# An antibody Fv against a bacterial Roadblock/LC7 domain protein

Target sequence: MPQPNIGYIRNILNQMAASNPDILGCALVSEDGLPIFSVIPGEIEEDSMSAMSATLYALGERVISDLTSGNLEQVYVKGDQGYVVISSVGQIGTLAVIAKPTAKLGYVLMVLRQVISDLTSSH

Starting antibody: VH: QVQLQQPGAELVKPGASVKLSCKASGYNIKAFAMNWVKQRPGQGLEWIGNIMPLFGLINYNERFKSKATLTVDTSSSTAYMQLSSLTSDDSAVYYCARLHLSKEYFDYWGQGTLVTVSA VL: EIVMTQAAPSVPVTPGESVSISCRSSKSLLESNGKSYLYWFLQRPGQSPQLLIYRASNRYSGVPDRFSGSGSGTAFTLRISRVEAEDVGVYYCLQNLEDPYTFGAGTKLELK

Computed backbone of the complex, before any changes:
Amino acid sequence: MPQPNIGYIRNILNQMAASNPDILGCALVSEDGLPIFSVIPGEIEEDSMSAMSATLYALGERVISDLTSGNLEQVYVKGDQGYVVISSVGQIGTLAVIAKPTAKLGYVLMVLRQVISDLTSSH
Amino acid sequence: QVQLQQPGAELVKPGASVKLSCKASGYNIKAFAMNWVKQRPGQGLEWIGNIMPLFGLINYNERFKSKATLTVDTSSSTAYMQLSSLTSDDSAVYYCARLHLSKEYFDYWGQGTLVTVSA
Amino acid sequence: EIVMTQAAPSVPVTPGESVSISCRSSKSLLESNGKSYLYWFLQRPGQSPQLLIYRASNRYSGVPDRFSGSGSGTAFTLRISRVEAEDVGVYYCLQNLEDPYTFGAGTKLELK
Repeated sequence: MPQPNIGYIRNILNQMAASNPDILGCALVSEDGLPIFSVIPGEIEEDSMSAMSATLYALGERVISDLTSGNLEQVYVKGDQGYVVISSVGQIGTLAVIAKPTAKLGYVLMVLRQVISDLTSSH
Repeated sequence: QVQLQQPGAELVKPGASVKLSCKASGYNIKAFAMNWVKQRPGQGLEWIGNIMPLFGLINYNERFKSKATLTVDTSSSTAYMQLSSLTSDDSAVYYCARLHLSKEYFDYWGQGTLVTVSA
Repeated sequence: EIVMTQAAPSVPVTPGESVSISCRSSKSLLESNGKSYLYWFLQRPGQSPQLLIYRASNRYSGVPDRFSGSGSGTAFTLRISRVEAEDVGVYYCLQNLEDPYTFGAGTKLELK
């Protein structure tokens, strides 16, 4: 059982985009909306992406709570040049993944689930 | 705008403990790894360990495992290092330094606290 | 533990000259992601260390372009062109490929 350290977390996050060509980038954002980690395509500002992700996720939580009384699992925003999936990472915050428009959602969700599991494995 | 503020000096007796502070401002202390580094007068640098509260990570250099304890109080945005069972070998300047996880660099350092252990 | 070696404890220099400072690691610092986890710091007299170069060759924001880093694997070089009086101090290399993070012993840049 390897001891987790900063290098371990760094490798998980870097490998998500590096090992998955359909994934264009990602952003890990704290509950407070502050950027923790990002690999974002183009010239998008890290602070702007973090604020947008936090706002979308918070609105999704309200919508699901009010309309279904349930808990939000993910936010999915699709455009013609790609899509974004935002999921909770336990008490750490939220993870947003930017994917190519042709990326299969099931695959992206599987990668996202694995990364979240790795990030929330303590001890 | 980012600052890591450390007290300038601590005078302590042999055998005692001291708790060194590093107050972070201008960023969220939970989102970065805080590193601690020792420098004896006129000597080089030794890494003590780091802490990243968001991931529940605390890692120590084996040489310091029985000497140092790292904590963070997120409500006061302050990182702490407690040094125990002080001897003259512990007399040094102690720095805190921030590691940016995504950019992978050490961009801000505190000014250091000089710990003097004297009888 | 990765041992970092800076063979020269000091280098005398005349302002305007160019100088190179070497650092060697006992293990390759190149990760499978193509990044070398080697850093250069300057510690001026009475000050805390300041970052110059990260991941072997990337200049930190605000660092003058007369500073450059090169190297890969186990051998690394910090080059300072047209040395200025404000460049005096001790230069340290650091690896953070694996725990414990380790520094070289430092190379002091001195005015002749």

The site combines a helix bearing I6, I9 and R10 with strands bearing L28, I36, F37 and I92, bordered by loops. Antibody residues carry H: for the heavy chain or L: for the light chain, while target residues have no prefix. Numbering is sequential along each chain.

All the structures and binding effects we will see are computed, not measured. Each design is built from, and compared with, the best so far, which we call the working design.

## The polar rim

We begin with H:N59D and L:E31Y together. H:N59 hydrogen-bonds to the backbone of P4 and lies against N5, while L:E31 only grazes N11. The pair is computed to be unfavorable, and no reliable pose emerges. Aspartate cannot donate the hydrogen bond that asparagine can, which may matter, but either substitution could be responsible.

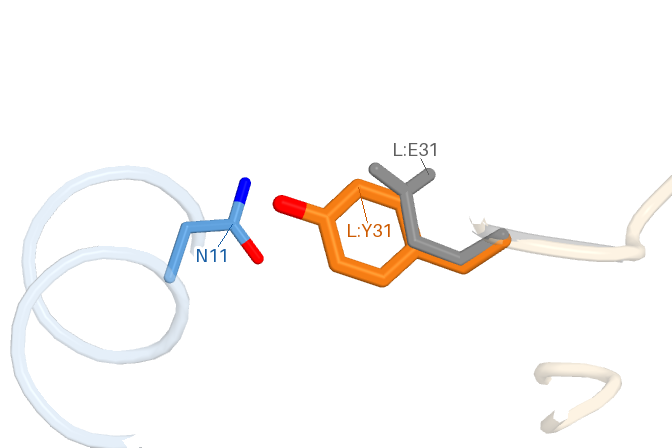
L:E31Y is overlaid on the earlier pose near N11, with the old side chain gray, the new one orange and the target blue. These views use one predicted model apiece and draw its polar contacts as dashes; the text follows the consensus of the predictions, so the two can differ.

Next comes L:D99S, at a CDR-L3 aspartate that touches N5 and hydrogen-bonds to it. The prediction is strongly deleterious, with no dependable placement of the antibody. Serine is shorter and uncharged, so it probably makes a poor partner for the N5 amide.

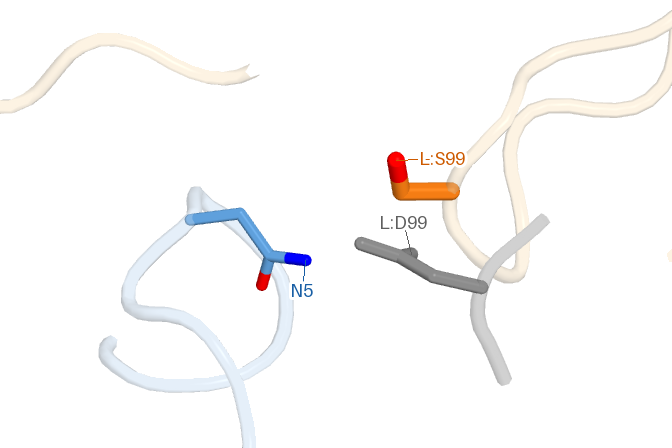
L:D99S is shown beside N5.

## The hydrophobic patch and its borders

In CDR-H2, H:F55 rests on I9, L28 and I92. What does H:F55E do? It is predicted to be severely damaging, and the pose becomes uncertain. Burying a carboxylate among these nonpolar side chains would likely cost its hydration with nothing in return.

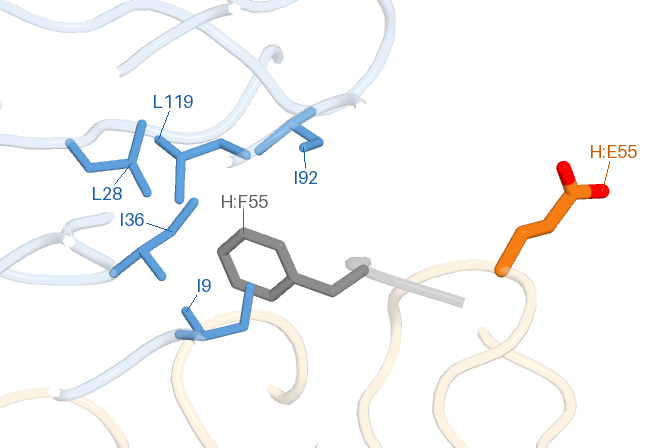
H:F55E is overlaid on the earlier pose among I9, L28, I36, I92 and L119.

H:S102G removes the side chain from a CDR-H3 residue that touches F37 and hydrogen-bonds to the backbone of S38. This is computed to be highly unfavorable, leaving no trustworthy complex. Losing the hydroxyl, loosening the loop, or both could explain it.

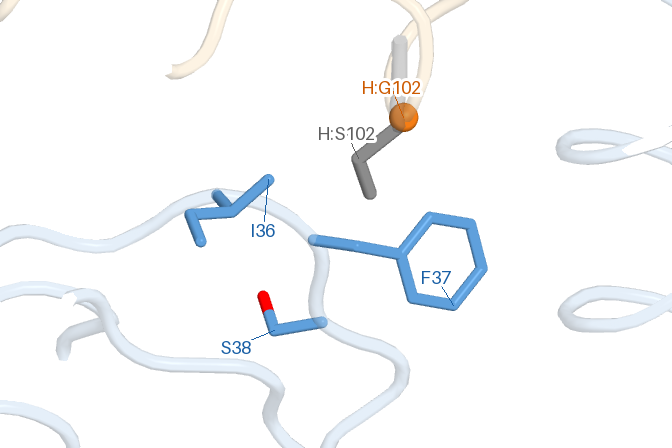
H:S102G is overlaid on the earlier pose near I36, F37 and S38.

Now we pair H:F55N, at the ring that meets I9, L28 and I92, with L:L97V, at a leucine that just brushes R10. The combination is predicted to be strongly deleterious and yields no settled pose. A polar amide in the nonpolar patch is the likelier cause, though the two are not separated.

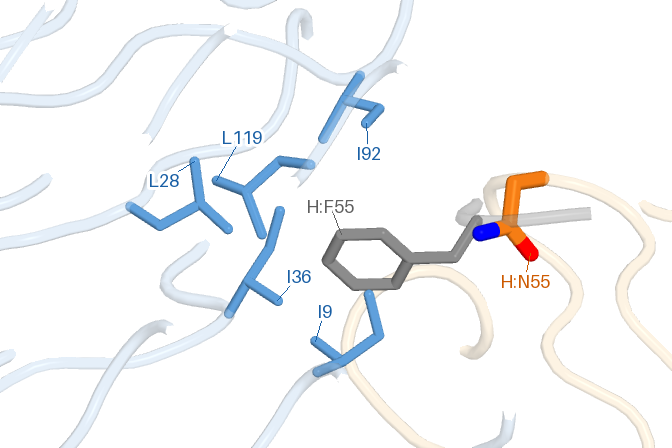
H:F55N is overlaid on the earlier pose amid I9, L28, I36, I92 and L119.

H:F55L exchanges that same ring for a branched hydrocarbon. It is predicted to be tolerated, about level with the starting antibody, which remains the working design. Leucine touches I36 and I92, while the contacts of H:A33 with I6 and H:S102 with F37 lapse. Nonpolar character seems to matter more here than aromaticity.

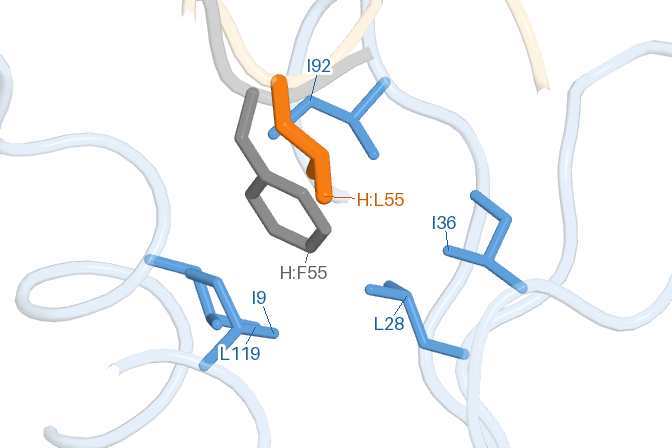
H:F55L is shown with I9, L28, I36, I92 and L119.

H:F55Y adds just a hydroxyl to the ring lying against I9, L28 and I92. The computed effect is very unfavorable, with no convincing pose. The hydroxyl may crowd the pocket or be buried without a partner, consistent with the other polar replacements here.

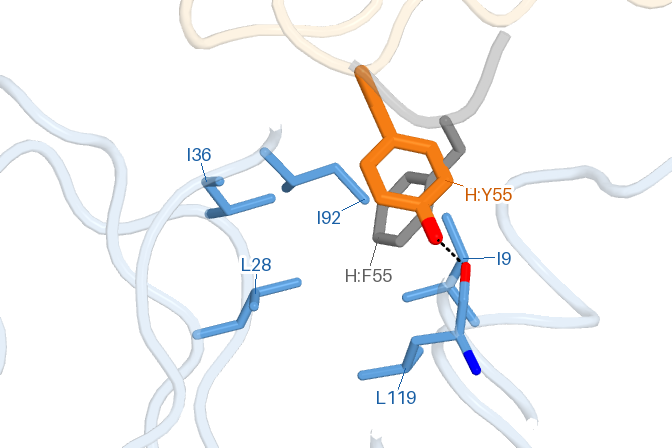
H:F55Y is shown with I9, L28, I36, I92 and L119.

## CDR-H2 and CDR-H1 at the edge of the site

H:P53L replaces a proline that has no lasting contact with the target. The substitution is predicted to be beneficial and enters the working design. Leucine makes no lasting contact either, so the contacts do not explain the gain. It may act indirectly, through the shape of CDR-H2.

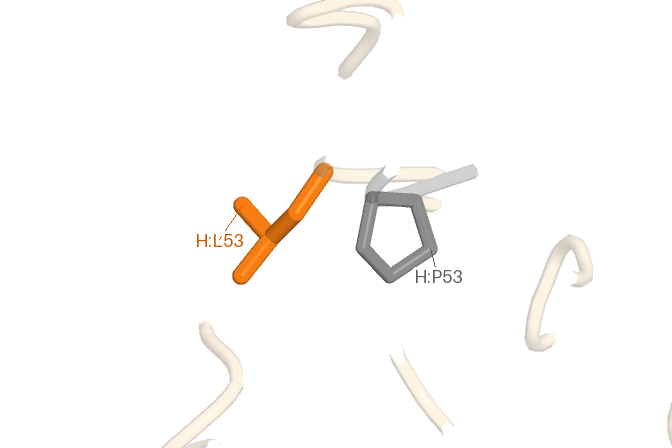
H:P53L is shown with no target residue close enough to draw.

In CDR-H1, H:A31D changes an alanine that skims S30 and I36. It is computed to be favorable, and we carry it forward alongside H:P53L.

The aspartate lies against D32 and L34, despite sharing a charge with D32. H:F32 now reaches L34, H:F55 reaches I36 and H:S102 reaches P35, while H:A33 and H:L57 leave I6 and H:L101 leaves R10. A shift toward the target's L34 loop may outweigh the repulsion.

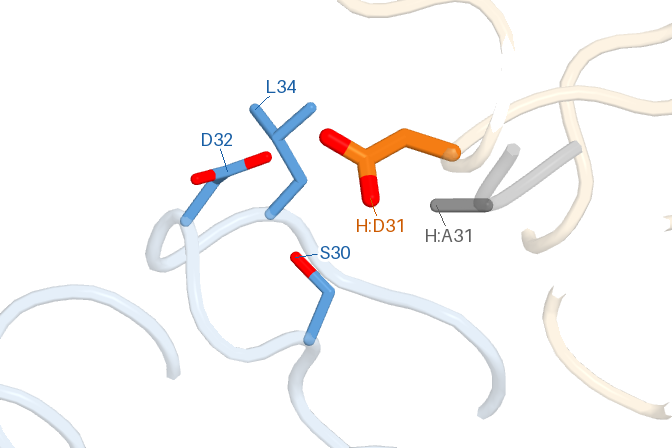
H:A31D is shown near S30, D32 and L34.

## Around R10 and the L34 loop

H:E104 forms a salt bridge with R10, and L:D99 hydrogen-bonds to N5. We try H:E104R with L:D99L. Together they are predicted to be severely damaging, and no clear pose is found. Arginine would face a like charge, and leucine has no side-chain hydrogen bond to offer N5. Either could be enough.

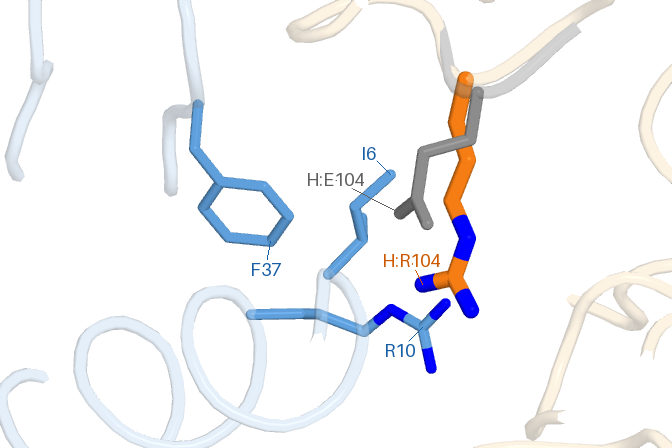
H:E104R is overlaid on the earlier pose near I6, R10 and F37.

The next design combines H:D31A, at the contact with D32 and L34, and L:L97F, whose backbone now hydrogen-bonds to R10. The result is computed to be strongly unfavorable. Alanine only skims I36, and phenylalanine only skims R10. H:F32 loses L34 and L:Y37 loses its bond to R10, although H:L57 regains I6 and H:L101 regains F37. Weakening both edges is a plausible cause, but we cannot divide the blame.

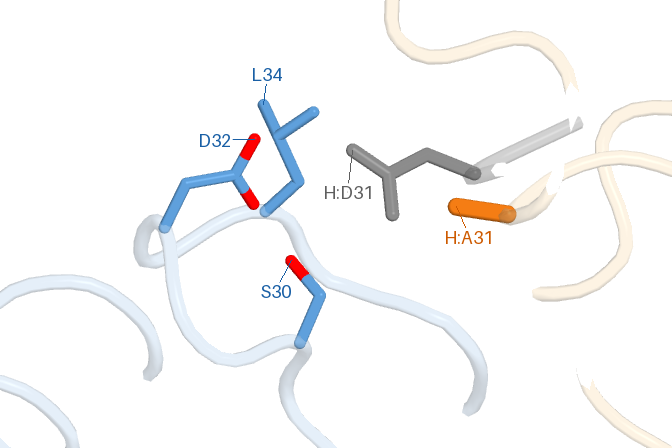
H:D31A is shown near S30, D32 and L34.

L:Y37N shortens a tyrosine that both leans on R10 and hydrogen-bonds to it. This is predicted to be deleterious. Asparagine keeps no persistent contact, and the backbone bonds from L:N96 and L:L97 to R10 also disappear. The tyrosine probably helps position R10 against the light chain.

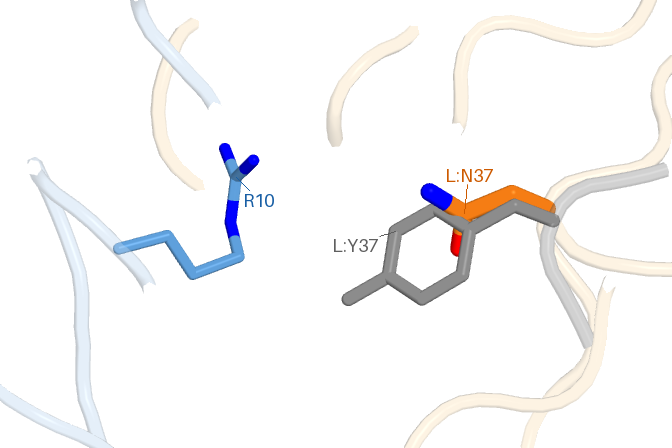
L:Y37N is shown beside R10.

Now take H:L54D, at a leucine resting on I36 and I92, together with L:Y37D, at that partner of R10. The pair is predicted to be highly damaging, with no credible pose. One aspartate would face nonpolar side chains and the other may be too short to reach R10, though neither is tested alone.

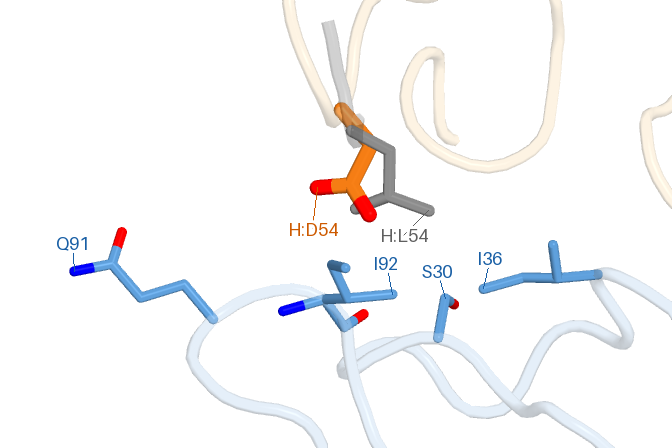
H:L54D is overlaid on the earlier pose near S30, I36, Q91 and I92.

H:K103D and H:E104W change two salt-bridging residues, the partners of E46 and R10 respectively. The predicted effect is neutral, so the working design stays as it is. Aspartate makes no lasting contact, but tryptophan covers I6, G7 and R10. H:A33, H:N50 and H:L57 also meet I6, while H:D31 and H:F32 lose their packing on the L34 loop. New packing on the helix apparently offsets the losses.

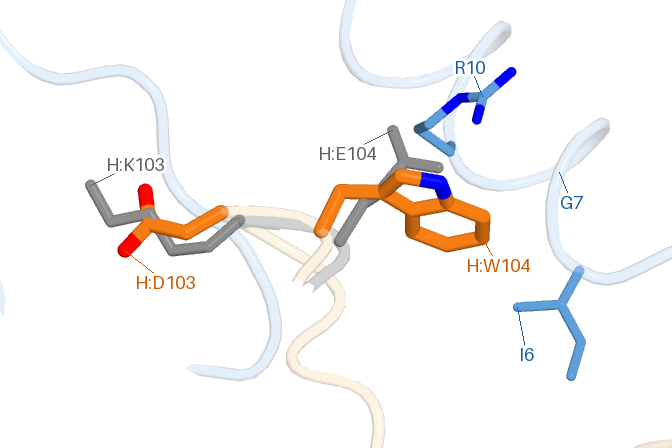
H:E104W and H:K103D are shown with I6, G7 and R10, the old binder overlaid on the new pose.

H:D31S puts a smaller, uncharged residue in place of the aspartate against D32 and L34. It is computed to be unfavorable. Serine holds no steady contact, and H:F32 leaves L34. The H:K103 salt bridge to E46 and the L:Y37 bond to R10 go too. As with alanine, the smaller side chain seems unable to hold this edge, even with the repulsion removed.

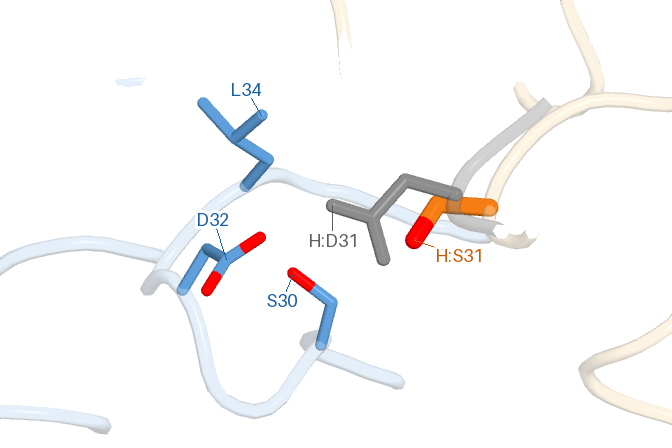
H:D31S is shown near S30, D32 and L34.

## Between helix and strand

H:L101V trims a CDR-H3 leucine that now rests on I36. The prediction is deleterious. Valine touches I36 and F37, and H:L57 regains I6, but H:D31 stops packing on D32, and the bonds from H:K103 to E46 and L:Y37 to R10 are lost. The shorter side chain may seat the loop differently, at the expense of the rim.

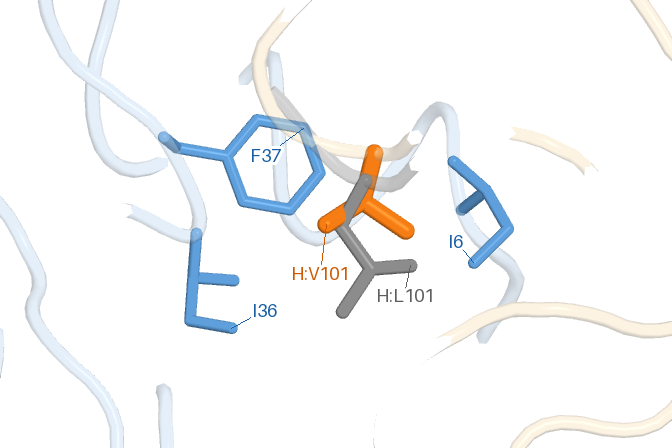
H:L101V is shown with I6, I36 and F37.

H:M52F and H:L101F bring rings to a methionine touching I6 and the leucine touching I36. This pair is predicted to be advantageous, and both join the working design.

H:F52 keeps I6, while H:F101 spans I6, I9, R10, L13, I36 and F37, and H:L57 gains I6 and I9. Packing of H:D31 on D32 and H:S102 on P35 is lost, as is the L:Y37 bond to R10. Filling the space between helix and strand plausibly pays for this, although neither substitution can be credited alone.

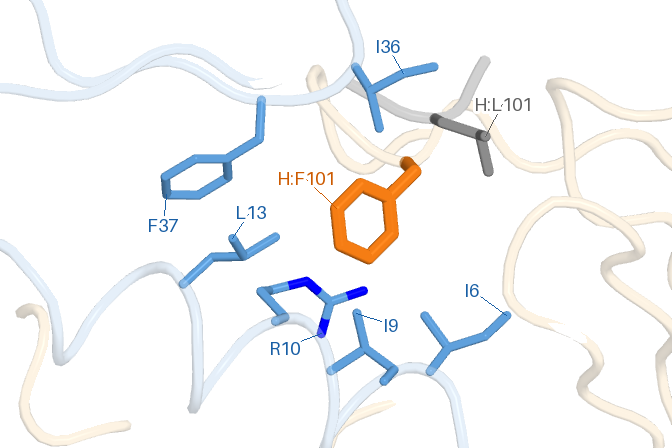
H:L101F is shown among I6, I9, R10, L13, I36 and F37.

## What this target asks of a binder

The best design carries H:A31D, H:M52F, H:P53L and H:L101F. It is computed to be far more favorable than the start, with a confidently predicted interface.

Its sequences: VH: QVQLQQPGAELVKPGASVKLSCKASGYNIKDFAMNWVKQRPGQGLEWIGNIFLLFGLINYNERFKSKATLTVDTSSSTAYMQLSSLTSDDSAVYYCARLHFSKEYFDYWGQGTLVTVSA VL: EIVMTQAAPSVPVTPGESVSISCRSSKSLLESNGKSYLYWFLQRPGQSPQLLIYRASNRYSGVPDRFSGSGSGTAFTLRISRVEAEDVGVYYCLQNLEDPYTFGAGTKLELK

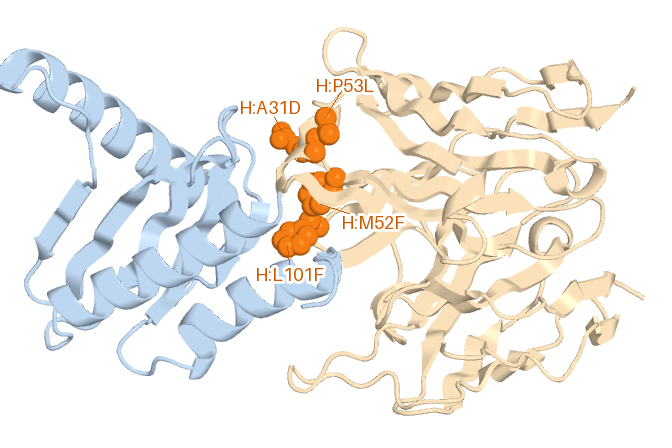
The whole complex shows the target in pale blue, the antibody in pale orange and side chains that differ from the start as orange spheres.

The predictions favor a nonpolar heavy-chain core covering I6, I9, L13, L28, I36, F37 and I92. That means phenylalanines at H:52 and H:101, supported as a pair, phenylalanine or leucine at H:55, and the original leucines at H:54 and H:57. Leucine also outperforms proline at H:53, without steady contact.

Around the core, they favor aspartate at H:31 beside L34, and keeping H:N59 and L:D99 against P4 and N5. H:S102 keeps a polar role, now bonding to E46, and H:E104 pairs with R10, although tryptophan is tolerated there alongside H:K103D.

They argue against polar groups at H:55, even a tyrosine hydroxyl, and against shrinking H:D31, H:L101, H:S102, L:Y37 or L:D99. Charge at H:54 and arginine facing R10 also look risky, though that evidence comes only from paired substitutions.